Antibody Fv design against a ClpX-type ZB domain-containing protein

The site on this ClpX-type ZB domain-containing protein is mostly loop, with aromatic side chains set among acidic residues and polar backbone. A binder has to cover the nonpolar surfaces while replacing the hydrogen bonds that the polar groups would otherwise make with water.

Target sequence: MKTNNEEGCGLCNATWGEYHRDIEGEDMFFCCNICADIFQNMVEEVKKRTGWNTIDRVELHGNYSSGRECTAYSGSNQFKYYFRTYGDGRMMKFEER

Starting Fv, heavy chain (HC) and light chain (LC): VH: EVKLVESGGGLGQPGGSLRLSCATSGFTFDDYVMNWARQPPGKALEWLGFIGSVVHGYTTEYSASVKGRFTISRDNSQGILYLQMNTLRAEDSATYYCARLNGSALDYWGQGTSVTVSS VL: DVLMTQTPLSLPVSLGDQASISCRFSQSSLRPRRKRPVEWYLQKSGQSPKLLIYKSSNRASGVPDRFSGSGSGTDFTLKISRVEAEDLGVYYCFQSTTIPFTFGGGTKLEIK

The two are predicted to dock like this:
Amino acid sequence: MKTNNEEGCGLCNATWGEYHRDIEGEDMFFCCNICADIFQNMVEEVKKRTGWNTIDRVELHGNYSSGRECTAYSGSNQFKYYFRTYGDGRMMKFEER
Amino acid sequence: EVKLVESGGGLGQPGGSLRLSCATSGFTFDDYVMNWARQPPGKALEWLGFIGSVVHGYTTEYSASVKGRFTISRDNSQGILYLQMNTLRAEDSATYYCARLNGSALDYWGQGTSVTVSS
Amino acid sequence: DVLMTQTPLSLPVSLGDQASISCRFSQSSLRPRRKRPVEWYLQKSGQSPKLLIYKSSNRASGVPDRFSGSGSGTDFTLKISRVEAEDLGVYYCFQSTTIPFTFGGGTKLEIK
């Protein structure tokens, strides 16, 4: 999966750390396992709500405490949403936009 | 309006201690990795260390020049970053800055606080 | 530790000149899975550093378009297309990819 955080952690765009995880068939970098968990939980929720088989790209804006405004893409389809998690990565809020 | 304000600088004695504070406002402190850097008069900037955000478990990392002598801590309820400086040396004389890490960048810096360690 | 070498150490210019500042990483620092981007800061006399460029090529908010960053791998460049008086000061490159984080040694941009 591609994001607008191309040179950093897939969730927070930080550049230190060495964590990697396979998400949507691609090896993605994260600064830590918690950022990877948050990202993966978000992906699963998008798939659940949209019924999409795959997600090609996600654009994320925001941070942990205020939440993130996002757009996910699958082919020509898009899905706009907001999400926020607890510190352990569990979904706290997810709102379609 | 993100603000960072250092305080606690002054004169120190070799082998003594000082504690610096960085008061923050205008952002959610707990979300950010926070850093200390210093600059001796007329010299280059030197990164000293950081303390991680909530998702990083508040881990600390230090440059070799200060490791074992300096300790970074944070008060998340008040939004204050600290630098405890022990076993002071003359080469610790510098302006000390706190800075917020956003992605890869130190995007906001304080004005600095001066530390002079007498020789 | 990642060593960052800036050149030149001092760059005397006339107003309106183009300026170019180089930052080079030590060759012993390899990251096979990720790029190693660079930030650029300007520190004017008597002030704290200010972010100019993040992730090698992106201008920070309020930074004029006469500033541009480029580079990849181990070699990075900051360019100023037409130097103005407000651009004078010391420029630093910075990396936050490998702990410990490191600054370059600085480049002083000054009037001839």

Numbering is sequential along each chain, and residues without an HC or LC label belong to the target. All structures and outcomes came from computational prediction of the interface, with nothing measured. Each trial was made on the template, the best design up to that point.

Trial 1. HC V55Y + HC G57R was predicted to boost binding and became the template. In CDR-H2, HC Val55 had rested on Tyr64, whereas the tyrosine lay against Gly62 and Asn63. HC Arg57 reached Ile34 and Tyr64, where glycine had made no steady contact. The pose shifted, and HC Asp31 lost its hydrogen bonds to Ser65. Broader coverage may have helped, but this trial could not apportion the gain between the replacements.

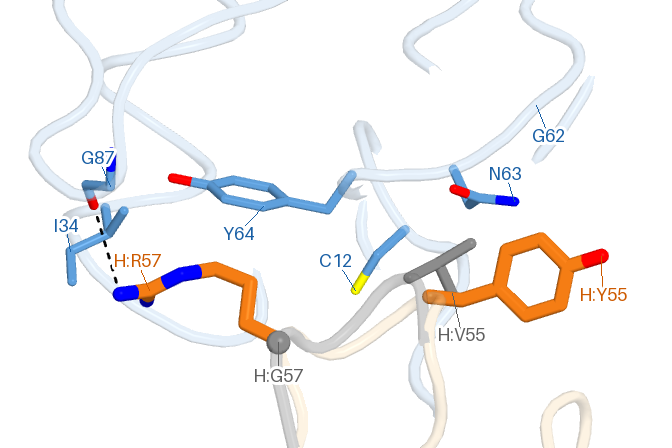
HC V55Y + HC G57R near Ile34, Gly62, Asn63 and Tyr64, with the old binder laid onto the new pose, old side chains gray, new ones orange and target residues blue. Only one of the repeated predictions is pictured each time, with dashes for its possible hydrogen bonds; the discussion ignores those that don't recur across predictions.

Trial 2. HC V33D ranked better and was carried forward. Valine at this CDR-H1 position had only packed against Trp16, while aspartate formed a hydrogen bond to it, plausibly because a carboxylate is a good acceptor for the indole NH. The pose moved again, restoring the bonds between HC Asp31 and Ser65.

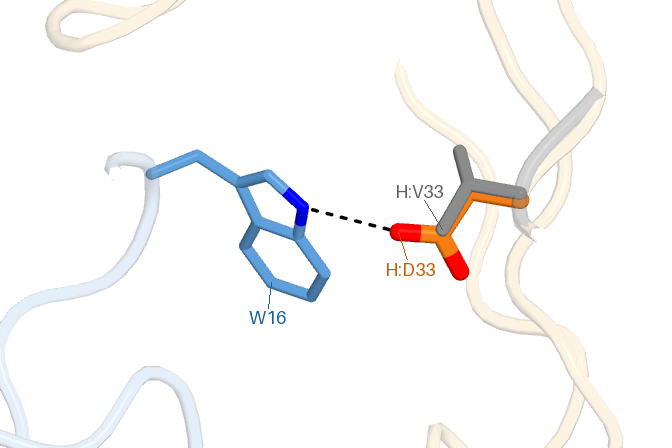
HC V33D beside Trp16, with the old binder laid onto the new pose.

Trial 3. LC P37S was predicted to bind far more weakly. The CDR-L1 proline had packed against Thr15, and serine kept no steady contact. Proline also restricts the backbone, so its removal may have loosened the loop that presents LC Arg33 and LC Arg34 to the target.

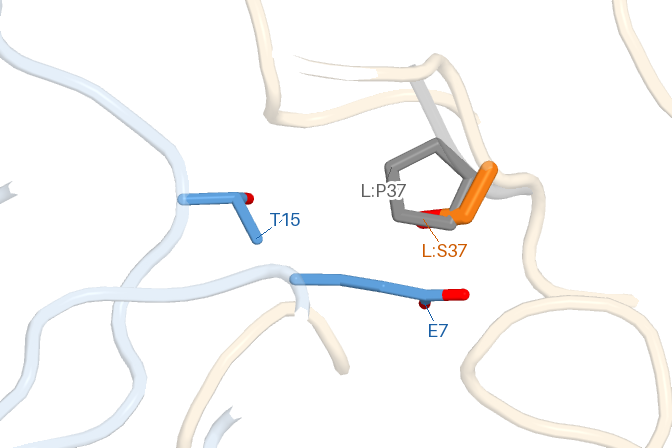
LC P37S with Glu7 and Thr15.

Trial 4. LC R34E + LC S96Y ranked far worse, and the complex could not be modelled with confidence. LC Arg34 had hydrogen-bonded to the backbone of Thr15 and Gly17 and lain against Phe29. LC Ser96, in CDR-L3, had bonded to Thr15 and paired backbone to backbone with Trp16. Glutamate cannot donate arginine's hydrogen bonds and might be repelled by Glu18, while tyrosine might crowd the backbone pairing. Either could have been responsible.

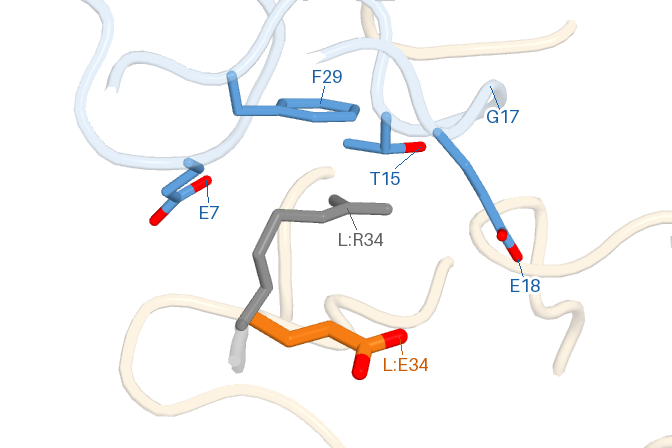
LC R34E with Glu7, Thr15, Gly17, Glu18 and Phe29.

Trial 5. HC H56V was computed to be unfavorable. The CDR-H2 histidine had touched Trp16 and Cys31; valine kept Trp16 but met Cys12 instead of Cys31. In the shifted pose, HC Asp31 no longer bonded to Ser65. The flat, polar imidazole apparently fitted here better than a short, branched side chain.

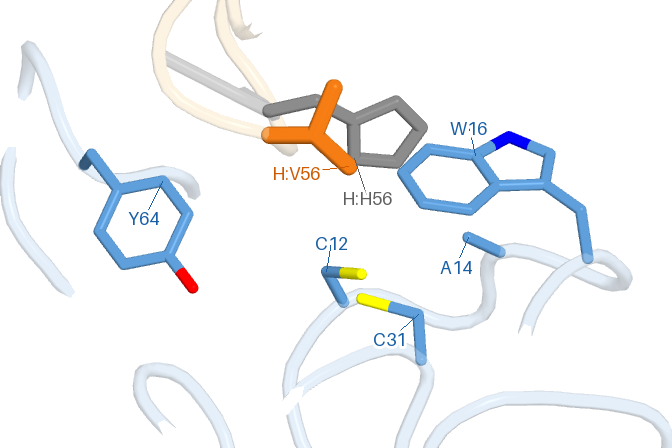
HC H56V near Cys12, Trp16 and Cys31, with the old binder laid onto the new pose.

Trial 6. HC Y32R was predicted to diminish binding. The tyrosine had only grazed Asn63, and arginine found no steady partner. The cost seemed indirect, since the pose shifted and both HC Thr28 and HC Asp31 lost Ser65. The aromatic ring may have helped to hold CDR-H1 in place.

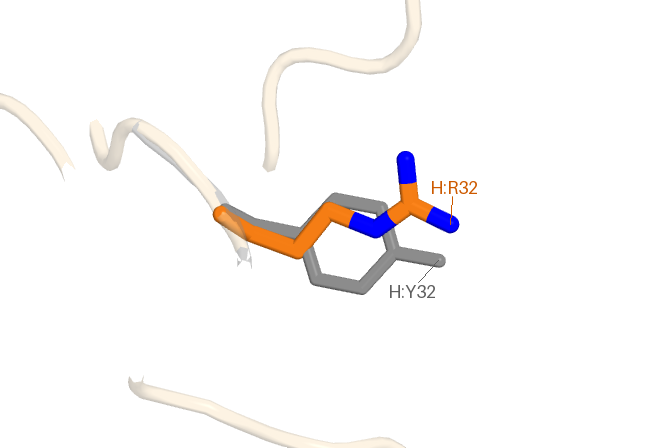
HC Y32R, with the old binder laid onto the new pose and no target residue close enough to be drawn.

Trial 7. With HC F50K, predicted binding was far weaker. Lysine still packed against Trp16, as phenylalanine had, although LC Lys55 lost a hydrogen bond to the Glu6 backbone. The contacts alone did not explain so large a drop. A flexible, charged chain was probably a poor substitute for a ring in a partly buried position.

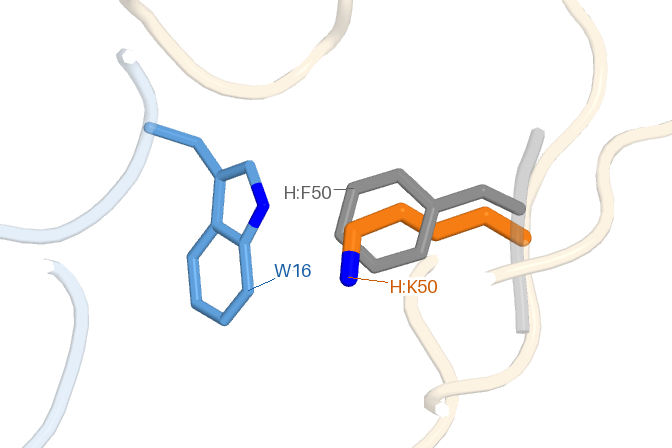
HC F50K beside Trp16.

Trial 8. HC R57G ranked about the same, leaving the template unchanged. Arginine had packed against Ile34, which the restored glycine scarcely reached. That contact therefore appeared to contribute little in this template, despite the size of the side chain.

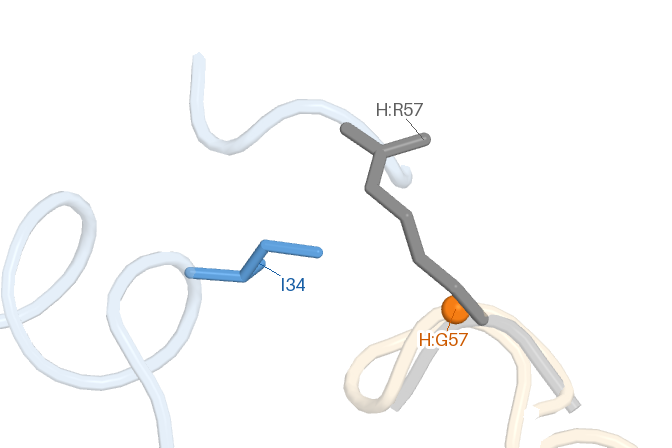
HC R57G beside Ile34.

Trial 9. LC F101Y was computed to be highly unfavorable and gave no reliable pose. The CDR-L3 phenylalanine had packed against Trp16. Tyrosine adds only a hydroxyl, which suggested that there was no room, or no hydrogen-bonding partner, at the tip of the ring.

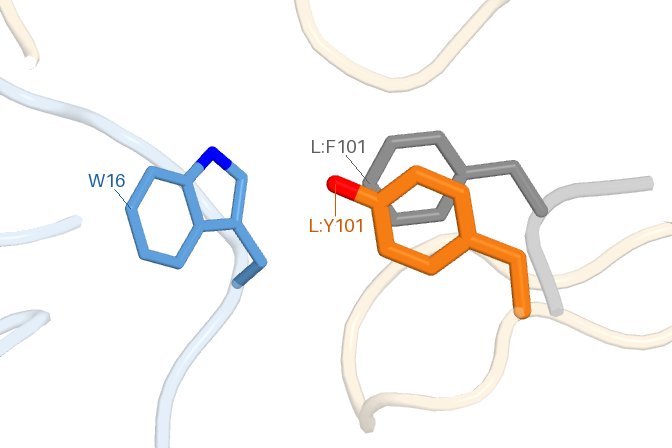
LC F101Y beside Trp16.

Trial 10. HC H56F ranked far worse, and the placement of the Fv became uncertain. Phenylalanine is larger than the histidine that had fitted against Trp16 and Cys31, and it lacks the ring nitrogens. Taken with the valine result, this pointed to a need for histidine's size or polarity that hydrophobic surface alone could not meet.

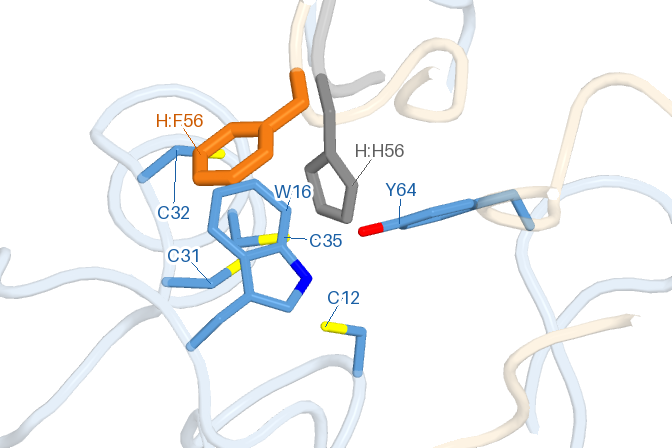
HC H56F near Cys12, Trp16 and Cys31, with the variant laid onto the earlier design's pose.

Trial 11. HC D31S + LC K35R was predicted to bind more weakly. HC Asp31 had packed against Asn63 and Ser65 and hydrogen-bonded to Ser65, including its backbone, while LC Lys35 had lain against Glu7. Neither new residue held a steady contact, and the pose shifted. Serine may have been too short and arginine differently oriented, but their effects were not separable.

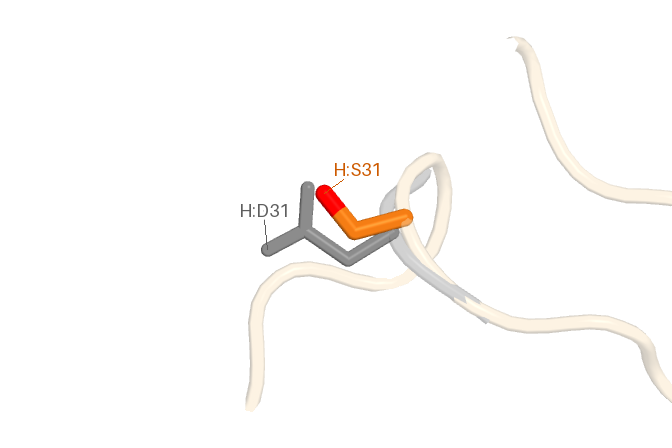
HC D31S, with the old binder laid onto the new pose and no target residue close enough to be drawn.

Trial 12. HC T28L + HC L101M left the ranking essentially unchanged and was not kept. HC Thr28 had packed against Ser65, whereas leucine only brushed Ser65 and Arg84. In CDR-H3, methionine lost the faint contact of HC Leu101 with Trp16. HC Tyr32 gained a hydrogen bond to Asn63, while HC Asp31 lost its bond to the Ser65 backbone and HC Asp33 its bond to Trp16. Gains and losses may have offset each other.

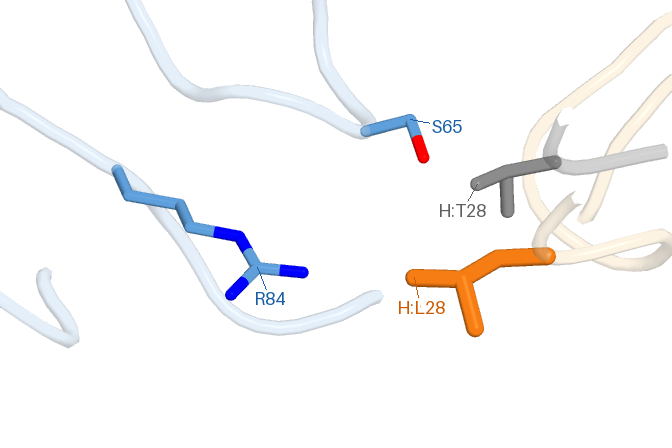
HC T28L with Ser65 and Arg84.

Trial 13. LC F101W was predicted to diminish binding sharply. The indole still packed against Trp16, but LC Ile99 lost its contact there and LC Lys55 lost its bond to Glu6. As with tyrosine, the likely cause was a larger, more polar ring in a space suited to phenylalanine.

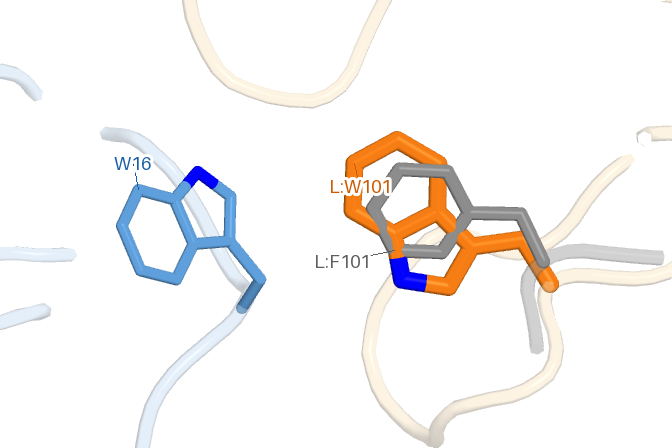
LC F101W beside Trp16.

Trial 14. HC D33N ranked far worse. Asparagine packed against Trp16 without the hydrogen bond that aspartate had made, and the pose shifted, separating HC Asp31 from Ser65. Because these side chains are nearly the same size, the result suggested that the charged acceptor mattered more than shape.

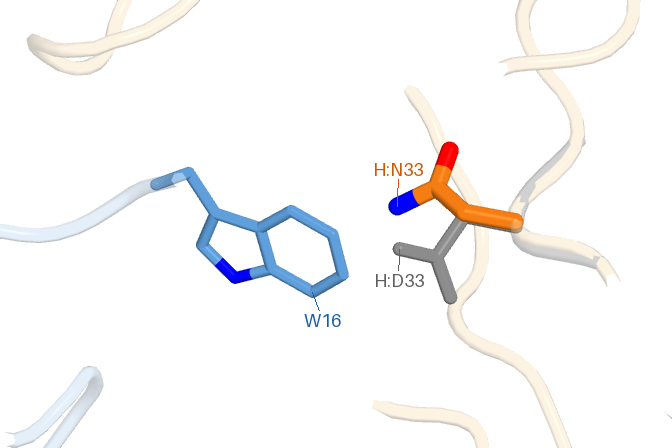
HC D33N beside Trp16, with the old binder laid onto the new pose.

Trial 15. For HC D31M, the computed effect was strongly unfavorable. Methionine retained none of aspartate's contacts with Asn63 and Ser65, and in the altered pose HC Tyr55 left Tyr64 and HC His56 left Cys31. This single replacement supported the inference that the short carboxylate helped anchor the HC on the Ser65 loop.

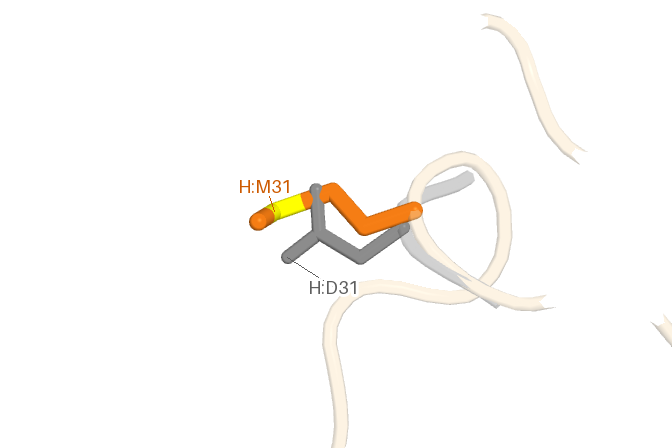
HC D31M, with the old binder laid onto the new pose and no target residue close enough to be drawn.

Trial 16. HC Y55V was predicted to bind more tightly and became the template. Tyrosine had by then been packing against Ile38 and Tyr64; the restored valine packed against Ile34 and Tyr64, while HC Thr28 lost its contact with Ser65. A compact side chain apparently suited this hydrophobic patch better, at least with HC Asp33 and HC Arg57 present.

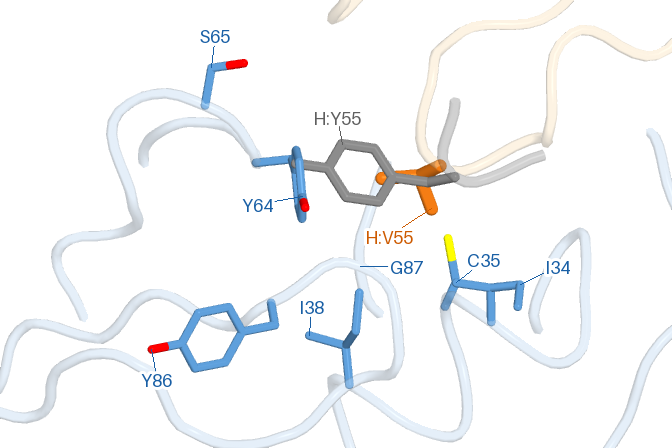
HC Y55V near Ile34, Ile38 and Tyr64.

This last template was the best design overall. It differed from the start only by HC V33D + HC G57R, ranked far better, and had a confidently predicted interface.

Final Fv: VH: EVKLVESGGGLGQPGGSLRLSCATSGFTFDDYDMNWARQPPGKALEWLGFIGSVVHRYTTEYSASVKGRFTISRDNSQGILYLQMNTLRAEDSATYYCARLNGSALDYWGQGTSVTVSS VL: DVLMTQTPLSLPVSLGDQASISCRFSQSSLRPRRKRPVEWYLQKSGQSPKLLIYKSSNRASGVPDRFSGSGSGTDFTLKISRVEAEDLGVYYCFQSTTIPFTFGGGTKLEIK

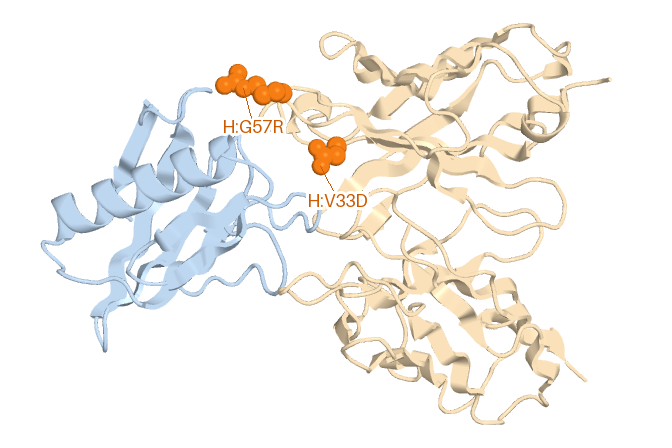
The final complex, with the target pale blue, the binder pale orange and the side chains that differ from the start as orange spheres.

The predictions favored a binder built around Trp16, with phenylalanines at HC 50 and LC 101, histidine at HC 56 and a hydrogen-bonding aspartate at HC 33. On one flank they favored aspartate at HC 31 for Ser65 and a compact valine at HC 55 for Ile34 and Tyr64, with tyrosine retained at HC 32. On the other they favored proline at LC 37, along with LC Arg34 and LC Ser96 bonding to the stretch from Thr15 to Gly17, although those two were changed only together. HC 57 tolerated glycine, and HC 28 and HC 101 tolerated a joint change. The changes to avoid, by these predictions, were larger rings or a lysine against Trp16, hydrophobic substitutes for the histidine, and the loss of either CDR-H1 carboxylate.